User: The target is a HicB-like antitoxin of toxin-antitoxin system domain-containing protein from Hyphomicrobiales.

Target sequence: MEYTYQAKLESDPDGGFIVTFPDVPEAITAGENRAEALENAVEALGLALRSYPMRGLPLPMPQQYKDLVEVTVDAWNALKLAVVEAFNEANITKTELAHRLGKKETEARRILDPNYPTKLQTLEQALSVLGKQVVITIKDAA

Starting antibody Fv, numbered sequentially along each chain: VH: QITLKESGPTLVKPTQTLTLTCTVSGFSLASFFIHWIRQPPGKALEWLGVILSAIFKLYNAAFMSRLTITKDNSKNQVVLTMNNMDPVDTATYYCARAYSLGFPPDYWGQGTLVTVSS VL: DIQMTQSPSSLSASVGDRVTITCKASQDIALFLAWYQQKPGKAPKLLIYDGTSRFTGVPDRFSGSGYGTDFTFTISSLQPEDIATYFCQQSDGGKPTFGQGTKLEIK

Computed backbone of the complex, before any changes:
Amino acid sequence: MEYTYQAKLESDPDGGFIVTFPDVPEAITAGENRAEALENAVEALGLALRSYPMRGLPLPMPQQYKDLVEVTVDAWNALKLAVVEAFNEANITKTELAHRLGKKETEARRILDPNYPTKLQTLEQALSVLGKQVVITIKDAA
Amino acid sequence: QITLKESGPTLVKPTQTLTLTCTVSGFSLASFFIHWIRQPPGKALEWLGVILSAIFKLYNAAFMSRLTITKDNSKNQVVLTMNNMDPVDTATYYCARAYSLGFPPDYWGQGTLVTVSS
Amino acid sequence: DIQMTQSPSSLSASVGDRVTITCKASQDIALFLAWYQQKPGKAPKLLIYDGTSRFTGVPDRFSGSGYGTDFTFTISSLQPEDIATYFCQQSDGGKPTFGQGTKLEIK
Repeated sequence: MEYTYQAKLESDPDGGFIVTFPDVPEAITAGENRAEALENAVEALGLALRSYPMRGLPLPMPQQYKDLVEVTVDAWNALKLAVVEAFNEANITKTELAHRLGKKETEARRILDPNYPTKLQTLEQALSVLGKQVVITIKDAA
Repeated sequence: QITLKESGPTLVKPTQTLTLTCTVSGFSLASFFIHWIRQPPGKALEWLGVILSAIFKLYNAAFMSRLTITKDNSKNQVVLTMNNMDPVDTATYYCARAYSLGFPPDYWGQGTLVTVSS
Repeated sequence: DIQMTQSPSSLSASVGDRVTITCKASQDIALFLAWYQQKPGKAPKLLIYDGTSRFTGVPDRFSGSGYGTDFTFTISSLQPEDIATYFCQQSDGGKPTFGQGTKLEIK
């Protein structure tokens, strides 16, 4: 599971850059320079992607575009999205998820709420009981 | 502390042009949408438009023929210009910021009452 | 344009009461509804976004529910400082529209 989408940067006549995502139309942001605009794009992408499971929709399929920049969501958003996707794949009830975690159903609902700020450790535990293992790879920045 | 403040004239004659300035602090103007919204006395709020940059602006179709929004990130200012004012345009005018286009405005200015009368 | 019909237009309640306000959208807006509190002469304050999510710093007594066209805002135990006008806003698509507001008063 990797949450990477291509972004289009356009220079703004009044200075700075606007960032859009062809595959995630809800993700629009800007910055005073390319670095700031791309940092803001990580946040905008994460927020926009979380809205899809809230609408009961699958995440957009990332396509390949000529001359666009790749943007990957931050770690917390990646794990939250992964938990929601893994839960949907498992085709189990929220009550069953709560049972596997040894938690109340209300806590399982919070874990599955895309906007609830679940702690990183809890997201890892949820992925584990859903049959997923988190592997972290650190790469040099571009 | 996030703040927005509307400034400009409080009295405008019919047919004149209104210019309002939204001055912001506590956040980077370049990375946020700025909305202009007004509230006529005793009526619901009306959305006028939004700006992210010179190449990304949206206007309410009802006002777009006489409305211009511009943004100057270096001055932390967004300017609303509305031509051909009429007494029905009497309202409290607000600027408000939003993180994204689909997210509701989270911080608003206190508003400025603009009265249009002869 | 998406019309937001809010009810009731005014409401009186006692401290400690459960208060419920509704908004109905003229078309399906999924979860894209916000609730605001506005006190006289003050800016609106965002309370609820995406139908059910509390904005930063908003007390737990404020909650929202609904999906599609029918939305509910609840104050679980009314406090004296909650006297205000409350209104909804839809943010589905490019043109936000607003409910006319519900004036809440303490008995």

All structures and binding outcomes here are computed predictions, not measurements.

Would ordering asparagine in place of heavy-chain Ala54, with valine in place of heavy-chain Tyr99, give me a better binder?

Expert: No, a worse binder is predicted. Ala54 in CDR-H2 hydrogen-bonds through its backbone to target Asp12 and rests against target Asp14, while Tyr99 in CDR-H3 leans on target Leu47. The variant cannot be placed reliably, and neither mutation can be blamed alone.

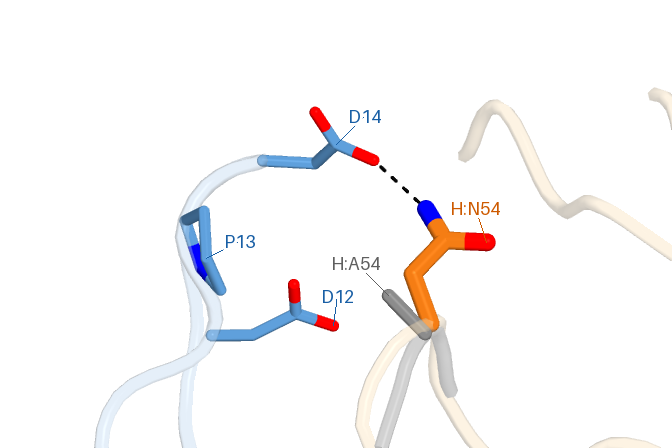
Asparagine in place of heavy-chain Ala54, with the old side chain gray, the new one orange, and target Asp12, Pro13 and Asp14 blue. Only one of the repeated predictions is pictured each time, with dashes for its possible hydrogen bonds; the discussion ignores those that don't recur across predictions.

User: Describe the change in predicted affinity with threonine in place of heavy-chain Ser31.

Expert: Predicted affinity falls. This CDR-H1 serine only grazes target Thr29, Ala30, Glu36 and Asn40. Threonine adds just a methyl group, and without a dependable model of the complex, the loss is unexplained.

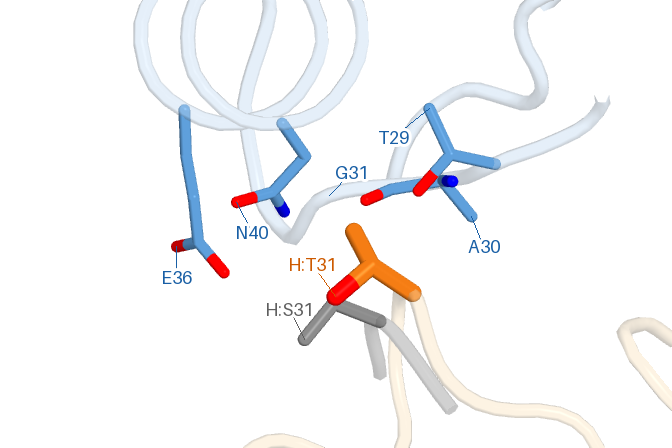
Threonine in place of heavy-chain Ser31, laid onto the earlier pose near target Thr29, Glu36 and Asn40.

User: What is proline in place of heavy-chain Ala54 likely to do to binding?

Expert: Likely diminish it, by the prediction. Proline restricts the backbone and lacks an amide hydrogen, so it may disturb alanine's backbone bond to target Asp12, though the variant's placement is uncertain. The starting design remains the current lead.

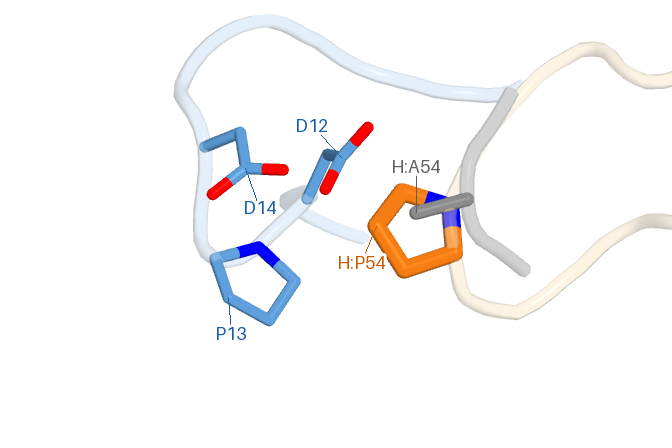
Proline in place of heavy-chain Ala54, beside target Asp12, Pro13 and Asp14.

User: What's the verdict on lysine in place of heavy-chain Tyr99?

Expert: Favourable: predicted binding improves greatly, making this the current lead. Lysine keeps tyrosine's contact with target Leu47, and its positive charge plausibly suits nearby target Glu43. In the light chain, Phe32 now meets target Met54 and Asp92 forms a salt bridge with target Arg55, while Tyr67 loses its hydrogen bond to that arginine's backbone.

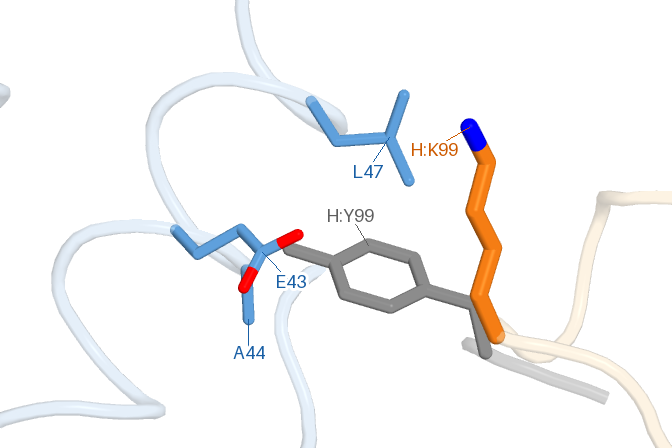
Lysine in place of heavy-chain Tyr99, with target Glu43, Ala44 and Leu47.

User: Is isoleucine in place of light-chain Gly51 an improvement?

Expert: Yes, a predicted improvement, and it is carried forward. Glycine at this CDR-L2 position has no steady contact, and isoleucine only brushes target Met54 and Asn115, so the benefit may be indirect. Heavy-chain Ser31 and Asn73 gain hydrogen bonds to the backbones of target Glu32 and Asp14 respectively, and heavy-chain Ser53 meets target Ile18. CDR-H2 gives up contacts with target Thr29 and Pro13 and its backbone bond to Asp12.

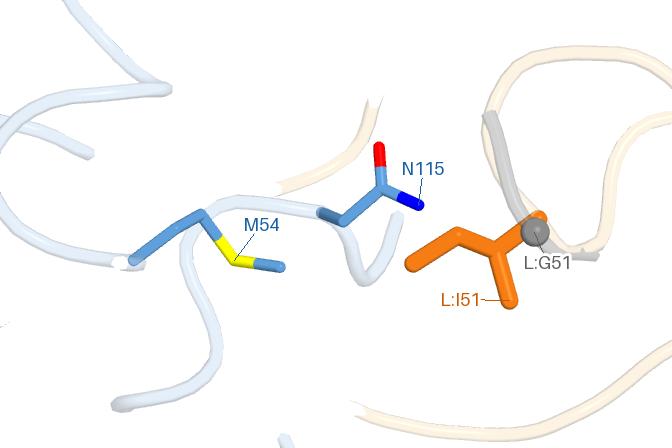
Isoleucine in place of light-chain Gly51, near target Met54 and Asn115, with the old binder laid onto the new pose.

User: With glycine in place of heavy-chain Ala30 and glutamate in place of light-chain Asp92, does the antibody hold on more tightly?

Expert: Seemingly not; its predicted grip loosens sharply. Heavy-chain Ala30 in CDR-H1 merely skims the target around Gly15 and Gly31, whereas Asp92 in CDR-L3 pairs with target Arg55. Glycine could loosen its loop, or the longer glutamate could misplace the charge, but no trustworthy structure emerges and this step cannot separate them.

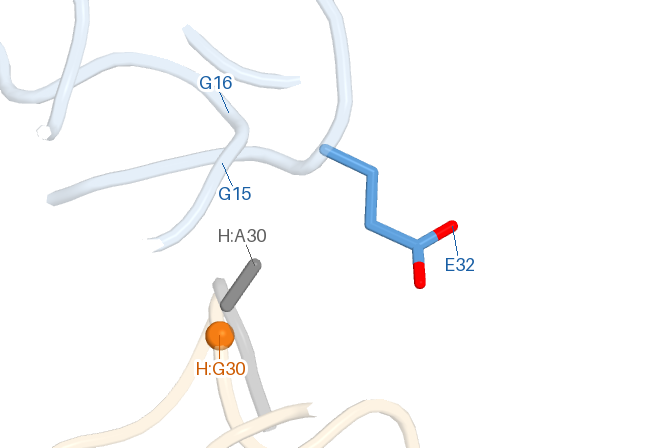
Glycine in place of heavy-chain Ala30, near target Gly15, Gly16 and Glu32.

User: Would ordering aspartate in place of heavy-chain Leu52, plus isoleucine in place of light-chain Phe32, give me a better binder?

Expert: No, a far worse one is expected. Leu52 in CDR-H2 lies against target Ile18 and Ala30, and Phe32 in CDR-L1 against target Leu47 and Ser51. Putting charge on one largely nonpolar patch and removing a ring from another could each be costly, though the new contacts are unresolved.

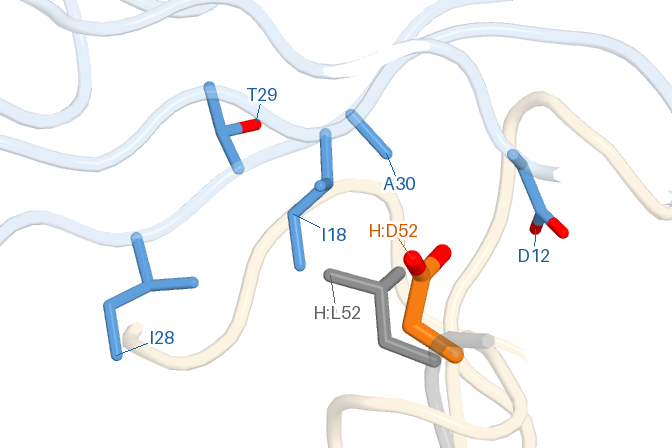
Aspartate in place of heavy-chain Leu52, with target Ile18, Ile28 and Ala30.

User: How does predicted affinity change with glutamine in place of light-chain Phe32?

Expert: Predicted affinity falls steeply. The ring's contacts with target Leu47 and Ser51 vanish, and polar glutamine finds no lasting partner, suggesting that this spot needs a broad hydrophobic surface. Heavy-chain Ser31, Lys99 and Leu101 also lose hydrogen bonds to the target, although heavy-chain Leu52 regains target Thr29.

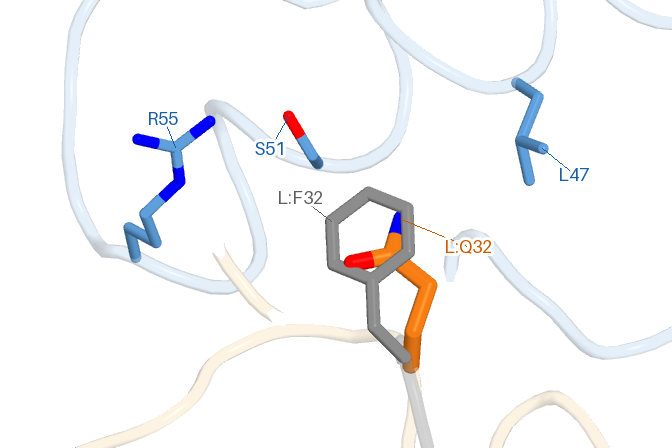
Glutamine in place of light-chain Phe32, with target Leu47, Ser51 and Arg55.

User: What is glutamate in place of heavy-chain Ile55 likely to do?

Expert: Likely nothing to predicted binding, so the current lead stands. Isoleucine in CDR-H2 touches target Ile18, while glutamate makes no stable contact. That interaction appears dispensable, perhaps because heavy-chain Leu52 also covers the same residue.

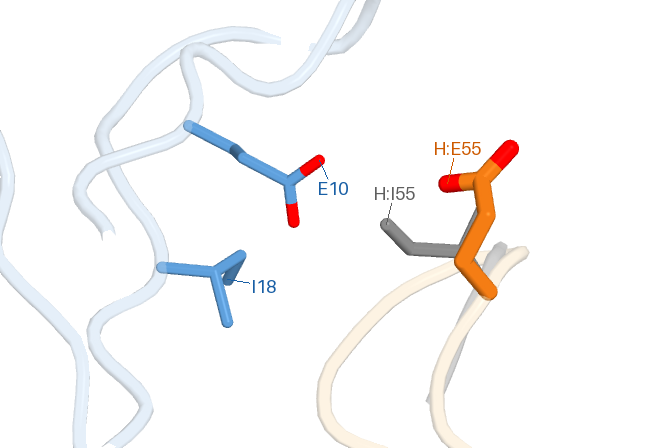
Glutamate in place of heavy-chain Ile55, near target Glu10 and Ile18.

User: What's the verdict on arginine in place of heavy-chain Phe56?

Expert: Favourable: modelled binding improves, and the mutation joins the current lead. Phenylalanine in CDR-H2 sits against target Ile28. Arginine instead lies along target Ile18 and Glu10, forming a salt bridge with the latter that probably outweighs repulsion from target Lys8. Heavy-chain Phe33 gains contacts with target Thr29 and Ala30, and heavy-chain Ala54 recovers its backbone bond, while heavy-chain Leu52 and Ile55 each shed a contact.

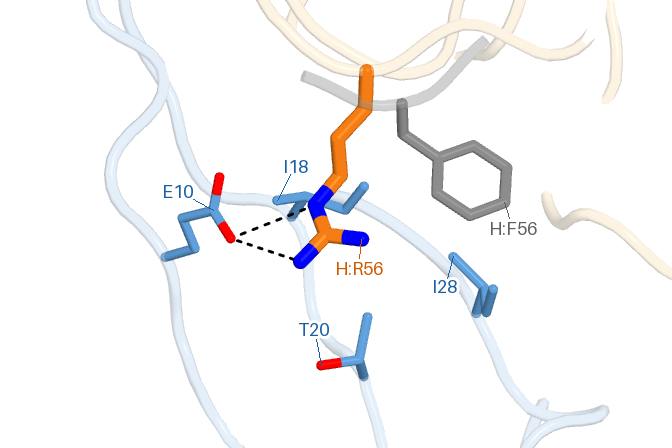
Arginine in place of heavy-chain Phe56, with target Glu10, Ile18 and Ile28.

User: Does serine in place of heavy-chain Ala30 improve binding?

Expert: No; predicted binding is neither better nor worse, and alanine stays. Both residues rest on target Glu32. Serine adds a backbone-to-backbone hydrogen bond with target Gly31, but such a bond may do little more than replace one to water.

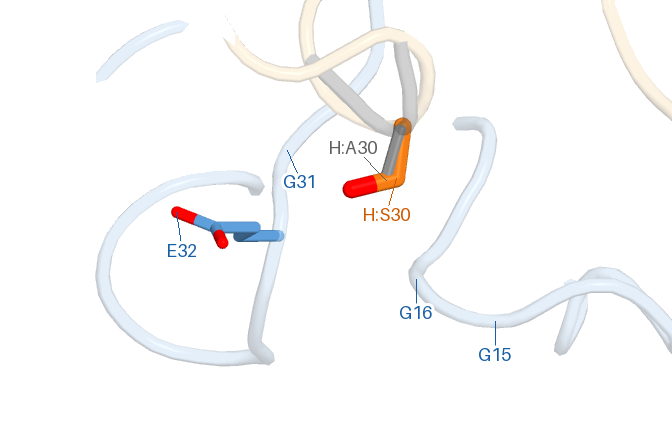
Serine in place of heavy-chain Ala30, beside target Gly31 and Glu32.

User: Does the variant with leucine in place of heavy-chain Gly102 and asparagine in place of light-chain Asp50 hold on more tightly?

Expert: Seemingly yes, as modelled, and it becomes the current lead. Glycine in CDR-H3 hardly reaches target Leu47, whereas leucine settles against target Glu26 and Ala48. Asparagine in CDR-L2 keeps aspartate's backbone hydrogen bond to target Asn115 while dropping a charge. Heavy-chain Leu52 and Leu101 pick up target Ile28 and Glu26 respectively, and light-chain Leu31 trades target Arg50 for Ser51. Better filling of the interface is a plausible cause, but neither mutation is tested alone.

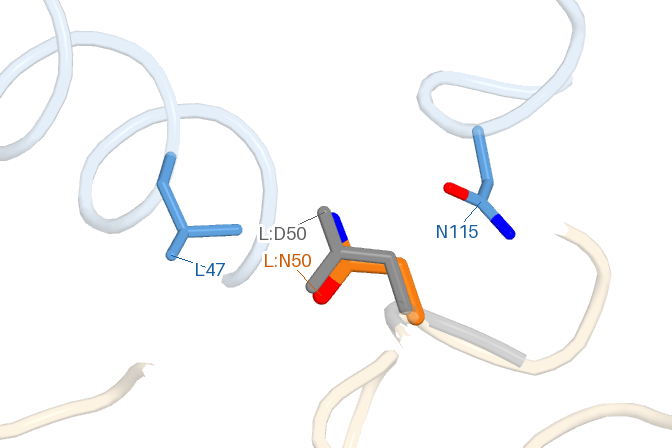
Asparagine in place of light-chain Asp50, with target Leu47 and Asn115.

User: Would ordering tyrosine in place of light-chain Leu31 give me a better binder?

Expert: No, an equivalent binder is predicted, so leucine stays. This CDR-L1 residue already contacts target Leu47, Ser51, Met54 and Asn115. Tyrosine keeps those and adds hydrogen bonds to target Arg50 and the Leu47 backbone. The contacts do not explain why that brings no gain.

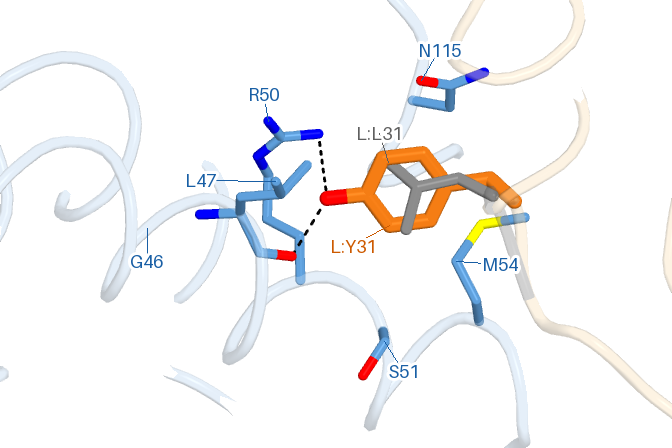
Tyrosine in place of light-chain Leu31, among target Leu47, Arg50, Ser51 and Met54.

User: Describe the change in predicted affinity with valine in place of heavy-chain Ser31.

Expert: Predicted affinity holds steady, and serine is retained. Its hydrogen bonds to target Glu36 and the Glu32 backbone give way to valine's packing against target Gly31 and Glu32, apparently an even trade. Similarly shaped threonine fares worse in the starting design, so tolerance here may depend on the surrounding interface.

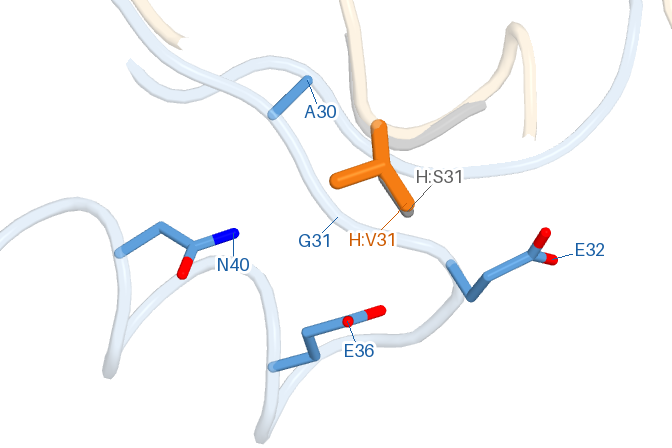
Valine in place of heavy-chain Ser31, with target Gly31, Glu32 and Glu36.

User: Which design ranks best overall?

Expert: The current lead, which is predicted to bind far better than the start. It carries heavy-chain Arg56, Lys99 and Leu102, with light-chain Asn50 and Ile51.

Its sequence: VH: QITLKESGPTLVKPTQTLTLTCTVSGFSLASFFIHWIRQPPGKALEWLGVILSAIRKLYNAAFMSRLTITKDNSKNQVVLTMNNMDPVDTATYYCARAKSLLFPPDYWGQGTLVTVSS VL: DIQMTQSPSSLSASVGDRVTITCKASQDIALFLAWYQQKPGKAPKLLIYNITSRFTGVPDRFSGSGYGTDFTFTISSLQPEDIATYFCQQSDGGKPTFGQGTKLEIK

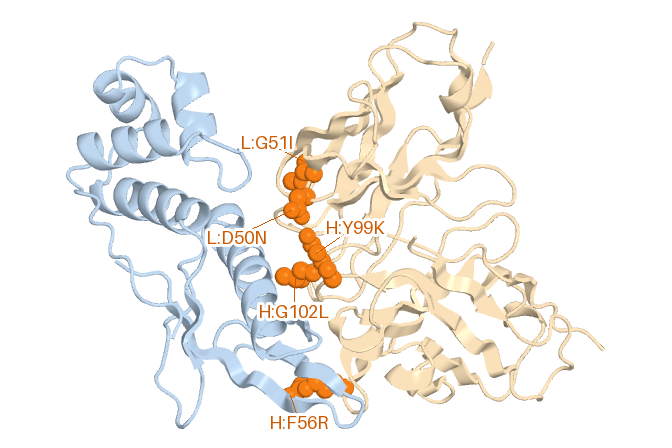
The whole final complex, target pale blue and binder pale orange, with side chains that differ from the start as orange spheres.

User: What does this target want from a binder?

Expert: The predictions favour complementary charges around hydrophobic contacts. On the heavy chain, that means long, positive side chains: Lys99 pairs with target Glu43 in the final model, Arg56 with target Glu10, and framework Lys71 with target Asp12 and Asp14. Light-chain Asp92 supplies the negative partner for target Arg55.

They also favour heavy-chain Phe33, Leu52 and Leu101 around target Ile28, and light-chain Leu31 and Phe32 on the target helix bearing Leu47 and Ser51. Isoleucine is preferred to glycine at light-chain position 51, while heavy-chain Leu102 and light-chain Asn50 are supported only as a pair.

The clearest things to avoid are glutamine at light-chain position 32 and proline at heavy-chain position 54, where small alanine fares best. Negative charge at heavy-chain position 52 is suspect but never isolated. Extra hydrogen bonds alone do not guarantee stronger predicted binding.